# Shaping a nanobody against a methyltransferase

The nanobody covers a surface of a Pseudomonadota methyltransferase built from helices, loops and a little strand, mixing aromatic and acidic side chains.

Target sequence: MSERIEHFDRLYRDDADPWQVEASWYERRKRALVLAALPRERYRHAFEPGCGNGAMTRQLAQRCDTLLAADFSAEAVAIARETLATSPHVQVERLHLPEQWPAPGAAQFDLILVSELAYYLDDADLACFISHCVDSLNPAGDLVLCHWRHPFDDRRHDVESMYRRFDRAKALSATIHHIETDFQLGVWQRSASL

Starting nanobody: EVQLVESGGGLVQPGGSLRLSCAASGRFFRILGVGWYRQAPGKGRELVAGIFIPGGSIGYADSVKGRFTISRDNAKNTLYLQMNSLRPEDTAVYYCAFLVGIGAGGSSGSKYYWGQGTLVTVSS

Nothing here is assayed: all structures and binding effects are model predictions. Each design mutates the incumbent, the best nanobody so far. Numbering runs sequentially along each chain, and residues are the nanobody's unless marked as the target's.

## Arginine 30 to asparagine, isoleucine 51 to valine, phenylalanine 52 to arginine

Q: Is this design predicted to bind less well than the starting nanobody?

A: Yes, far less well, and it cannot be placed reliably. Originally, Arg30 pairs with target Glu27, Ile51 grazes target Trp19, and Phe52 in CDR2 rests against target Trp19, Glu22, Ala23 and Tyr26. Charged arginine may suit that partly aromatic patch poorly.

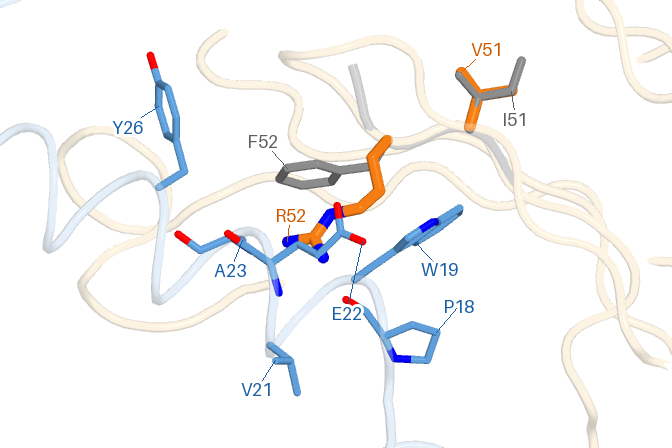
Phenylalanine 52 to arginine and isoleucine 51 to valine, overlaid on the earlier pose near target Trp19 and Tyr26 (old side chains gray, new orange, target blue). Each close-up shows one of several predicted models, with close polar atoms joined by dashes; some don't hold up in repeat predictions, and the text doesn't count them.

## Arginine 30 to methionine, leucine 32 to methionine

Q: Do these mutations sacrifice predicted binding strength?

A: No, it improves, making this the incumbent. In CDR1, Arg30 loses its salt bridge but no longer crowds the like-charged target Lys30. Met30 nestles against target Tyr119, Trp148 and Phe152, while residue 32 trades target Trp148 for Tyr26. Flexible, nonpolar methionine plausibly suits these rings.

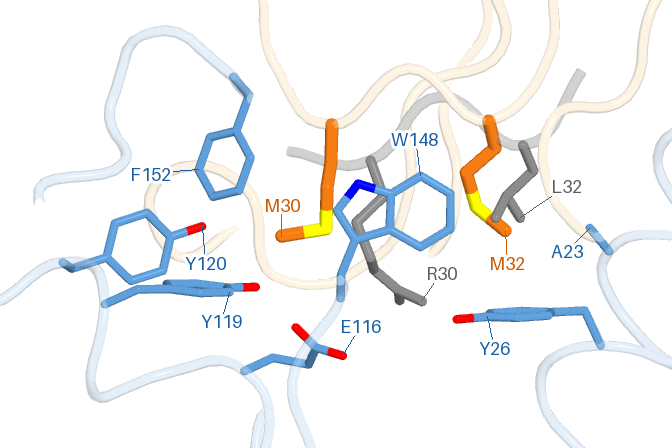
Arginine 30 and leucine 32 to methionine, near target Tyr26, Tyr119, Trp148 and Phe152.

## Glycine 33 to alanine, phenylalanine 98 to valine, glycine 105 to arginine

Q: Do these mutations strengthen the modelled hold?

A: Yes, and all three carry forward. Ala33's methyl turns a glancing contact with target Trp19 into packing, while residue 98 still only brushes it. In CDR3, where Gly105 had no lasting partner, arginine lies against target Phe72 and Tyr120 and makes a backbone hydrogen bond with the latter.

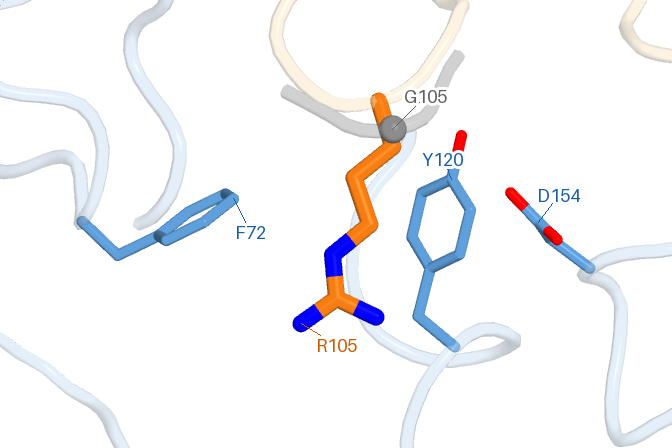
Glycine 105 to arginine, near target Phe72 and Tyr120.

## Phenylalanine 28 to tyrosine, phenylalanine 52 to tryptophan, isoleucine 102 to threonine

Q: Is this design expected to bind less well than the incumbent?

A: Yes, much less. Tyr28 loses Phe28's backbone hydrogen bonds to target Asp153. Trp52 reaches target Trp19, but Ala97 leaves that ring and Tyr112 loses its bond to target Gln20. Thr102, like isoleucine, contacts target Glu27.

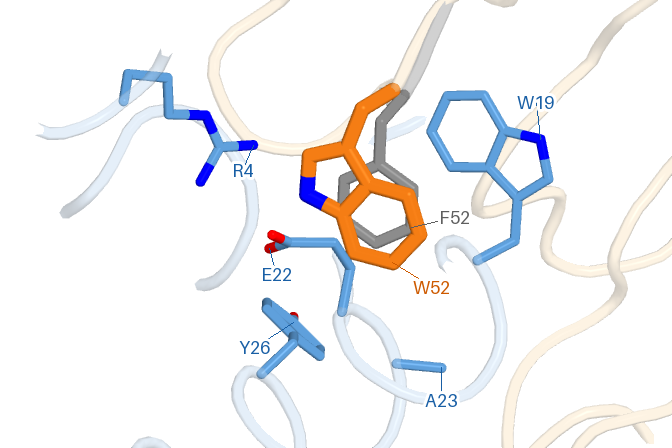
Phenylalanine 52 to tryptophan, near target Trp19, Glu22 and Ala23.

## Glycine 56 to serine, serine 57 to alanine, glycine 109 to serine

Q: Do these mutations cost predicted strength?

A: No, it rises, and this becomes the incumbent. Contacts do not explain why: Ser57 only skimmed target Glu22, and none of the new residues touches the target consistently. Replacing two glycines might steady the loops.

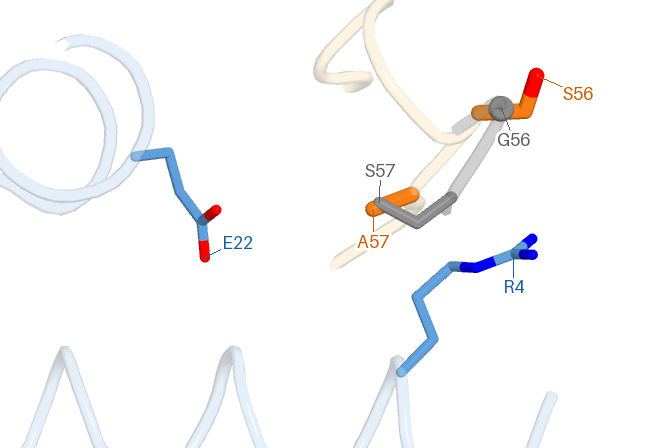
Serine 57 to alanine and glycine 56 to serine, near target Arg4 and Glu22.

## Phenylalanine 52 to leucine, arginine 105 to tyrosine

Q: Does this pair tighten the computed grip?

A: No, it weakens greatly. Smaller Leu52 keeps target Glu22 but loses Ala23. Tyr105 contacts target Phe72, Leu117 and Tyr120, yet both residues 103 and 105 lose their backbone bonds to target Tyr120. Ring packing apparently cannot cover these losses.

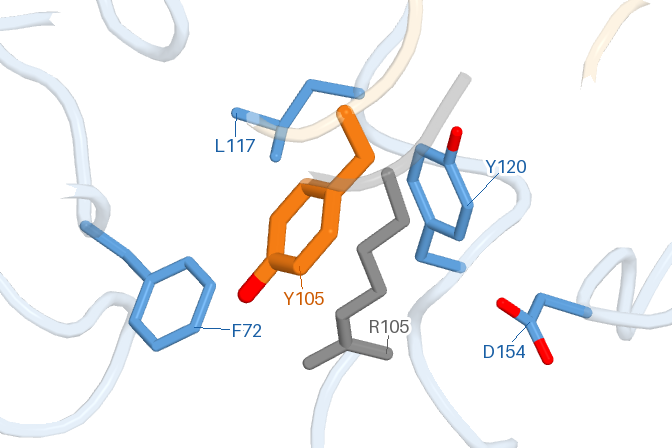
Arginine 105 to tyrosine, near target Phe72, Leu117 and Tyr120.

## Isoleucine 53 to phenylalanine, glycine 59 to asparagine, arginine 105 to glycine

Q: Is this design predicted to trail the incumbent?

A: Yes, by far, and the pose shifts. Phe53 abandons isoleucine's seat against target Trp148 and His150, while residue 59 remains unengaged. Gly105 bonds to the backbone of target Gly50 and Ser115 but gives up arginine's aromatic partners.

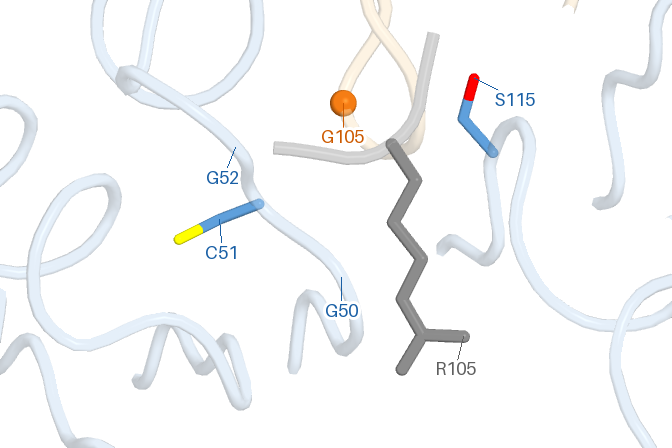
Arginine 105 to glycine, with the old binder overlaid on the new pose, near target Gly50 and Ser115.

## Proline 54 to glutamine, alanine 97 to glycine, isoleucine 102 to valine

Q: Is modelled binding strength sacrificed here?

A: Yes, heavily, and no dependable pose emerges. In the incumbent, Pro54 meets target Tyr26 and Trp148, Ala97 meets target Trp19, and Ile102 meets target Glu27. Each mutation removes nonpolar surface or rigidity, so any could contribute.

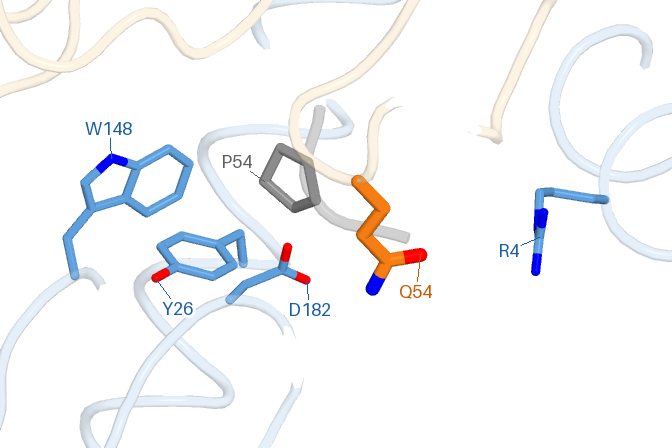
Proline 54 to glutamine, overlaid on the earlier pose, near target Tyr26 and Trp148.

## Proline 54 to tyrosine, isoleucine 102 to tyrosine, glycine 106 to serine

Q: Do these mutations strengthen predicted binding?

A: No, it falls sharply. Tyr54 keeps target Trp148 but loses Tyr26, suggesting that compact proline fits better. Tyr102 still meets target Glu27, but Ser106 loses glycine's light contacts, and the backbone bonds to target Tyr120 disappear.

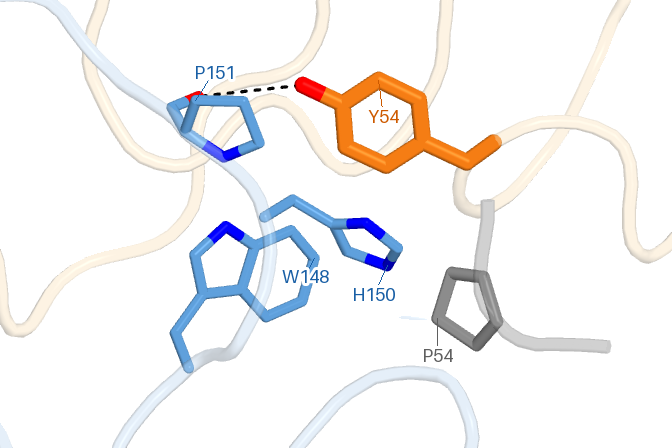
Proline 54 to tyrosine, with the old binder overlaid on the new pose, near target Trp148 and His150.

## Phenylalanine 28 to tyrosine, glycine 106 to leucine, serine 108 to glutamine

Q: Is this design expected to bind less well?

A: Yes, far less. Tyr28 again lacks the bonds to target Asp153, and Leu106 finds no stable partner. Gln108 loses serine's backbone bond to target Asn53 and its contact with target Ala76. This CDR3 stretch may need small residues.

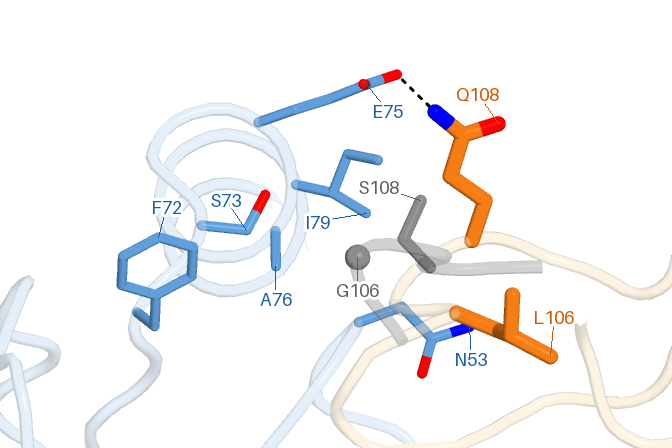
Serine 108 to glutamine and glycine 106 to leucine, near target Asn53, Phe72 and Ala76.

## Phenylalanine 28 to lysine, alanine 33 to leucine, leucine 99 to methionine

Q: Do these mutations give up computed strength?

A: Yes, a great deal. Lys28 touches target Asp153 without the former hydrogen bonds. Leu33 and Met99 keep target Trp19, and Met99 adds target Gln20 and Ala23. However, framework Tyr37 loses target Trp19 and Leu47 loses target Pro18, perhaps through crowding.

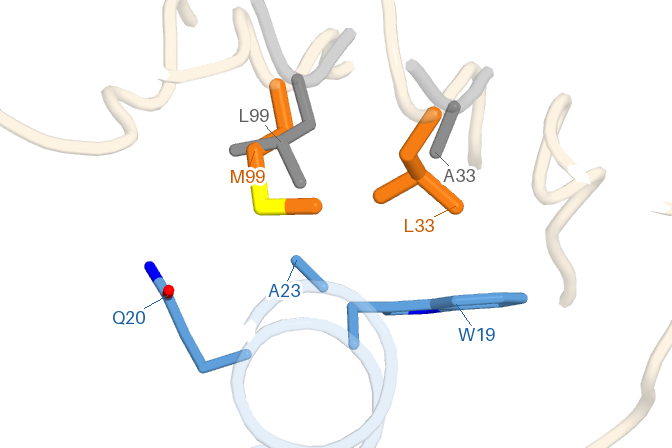
Leucine 99 to methionine and alanine 33 to leucine, near target Trp19, Gln20 and Ala23.

## Phenylalanine 29 to leucine, serine 56 to glycine, arginine 105 to glycine

Q: Does the modelled hold improve?

A: No, it weakens greatly. Residue 29 remains marginal near target Phe152, and residue 56 stays unengaged. Gly105 exchanges arginine's packing for faint contacts, the pose moves, and Ser108 releases target Asn53.

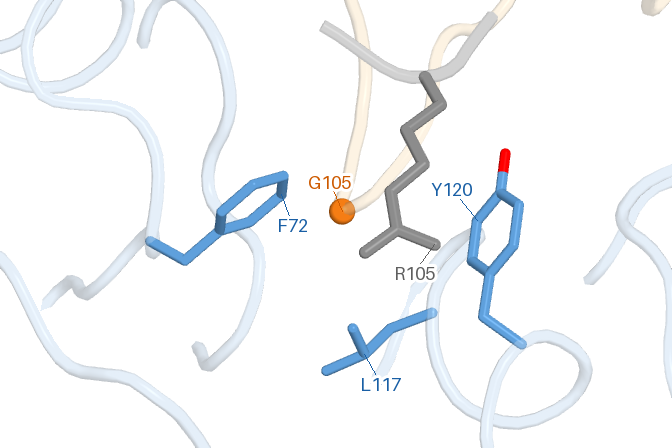
Arginine 105 to glycine, with the old binder overlaid on the new pose, near target Phe72 and Tyr120.

## Alanine 57 to serine, arginine 105 to glycine, serine 110 to glycine

Q: Is this design predicted to bind less well?

A: Yes, though the drop is not drastic. Ser57 now brushes target Glu22, and residue 110 still skims target Gln20. Gly105 again loses target Phe72 and Tyr120. Every return to glycine accompanies a shifted pose, suggesting that Arg105 anchors CDR3.

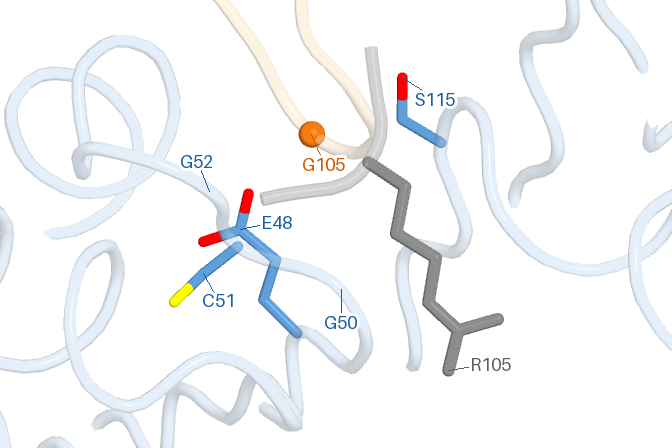
Arginine 105 to glycine, with the old binder overlaid on the new pose, near target Gly50, Gly52 and Ser115.

## Phenylalanine 29 to tryptophan, arginine 105 to serine, glycine 106 to serine

Q: Do these mutations sacrifice expected strength?

A: Yes, severely. Residues 29 and 106 make only slight contacts, before and after. Ser105 merely grazes target Phe72, probably lacking arginine's reach, and both it and Gly103 lack the bonds to target Tyr120.

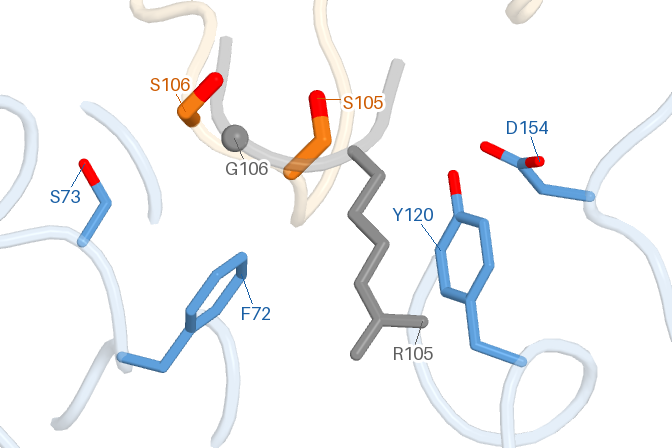
Arginine 105 and glycine 106 to serine, near target Phe72, Ser73 and Tyr120.

## Phenylalanine 28 to tryptophan, glycine 50 to asparagine, tyrosine 112 to phenylalanine

Q: Do these mutations firm up predicted binding?

A: No, it drops steeply. Trp28 reaches target Phe152 but forfeits the bonds to target Asp153. Asn50 presses closer to target Trp19 than glycine did. Phe112 keeps that ring but, lacking a hydroxyl, loses hydrogen bonds to target Asp17 and Gln20.

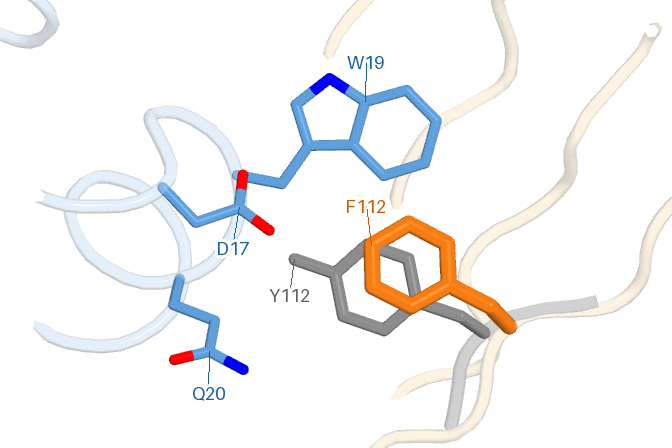
Tyrosine 112 to phenylalanine, near target Asp17, Trp19 and Gln20.

## Arginine 27 to lysine, isoleucine 58 to arginine, leucine 99 to isoleucine

Q: Is this design computed to bind less well?

A: Yes, much less. Lys27 preserves the salt bridge to target Asp154, and previously peripheral residue 58 gains one to target Glu3. Ile99 keeps target Trp19, but the pose shifts, and Tyr37, Ala97 and Tyr112 all leave that ring. This loss probably outweighs the new charge pair.

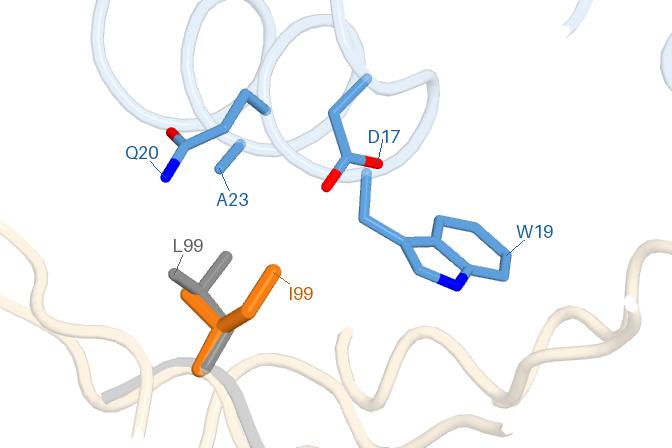
Leucine 99 to isoleucine, near target Trp19, Gln20 and Ala23.

## What this target wants

The best design is the fifth, carrying Met30, Met32, Ala33, Ser56, Ala57, Val98, Arg105 and Ser109. It is predicted to bind far better than the start, with a confidently modelled interface.

Final nanobody: EVQLVESGGGLVQPGGSLRLSCAASGRFFMIMAVGWYRQAPGKGRELVAGIFIPGSAIGYADSVKGRFTISRDNAKNTLYLQMNSLRPEDTAVYYCAVLVGIGARGSSSSKYYWGQGTLVTVSS

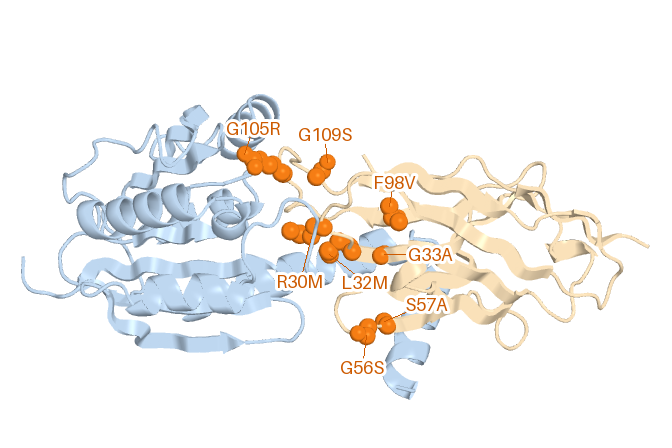
The final complex, target pale blue and binder pale orange, with changed side chains as orange spheres.

Because mutations came in groups, individual preferences are inferences. The predictions favor enclosing target Trp19 with small Ala33 and Ala97 and larger Tyr37, Leu47, Leu99 and Tyr112, whose hydroxyl adds hydrogen bonding. Around target Trp148, they favor nonpolar Met30, Met32, Ile53 and Pro54, with Phe52 nearby.

They also favor Arg105's long side chain against target Phe72 and Tyr120, small residues at 106 and 108, and Phe28 with its backbone bonds to target Asp153. They discourage shortening residue 105, replacing Phe28, Phe52 or Pro54, and gaining peripheral contacts at the expense of target Trp19.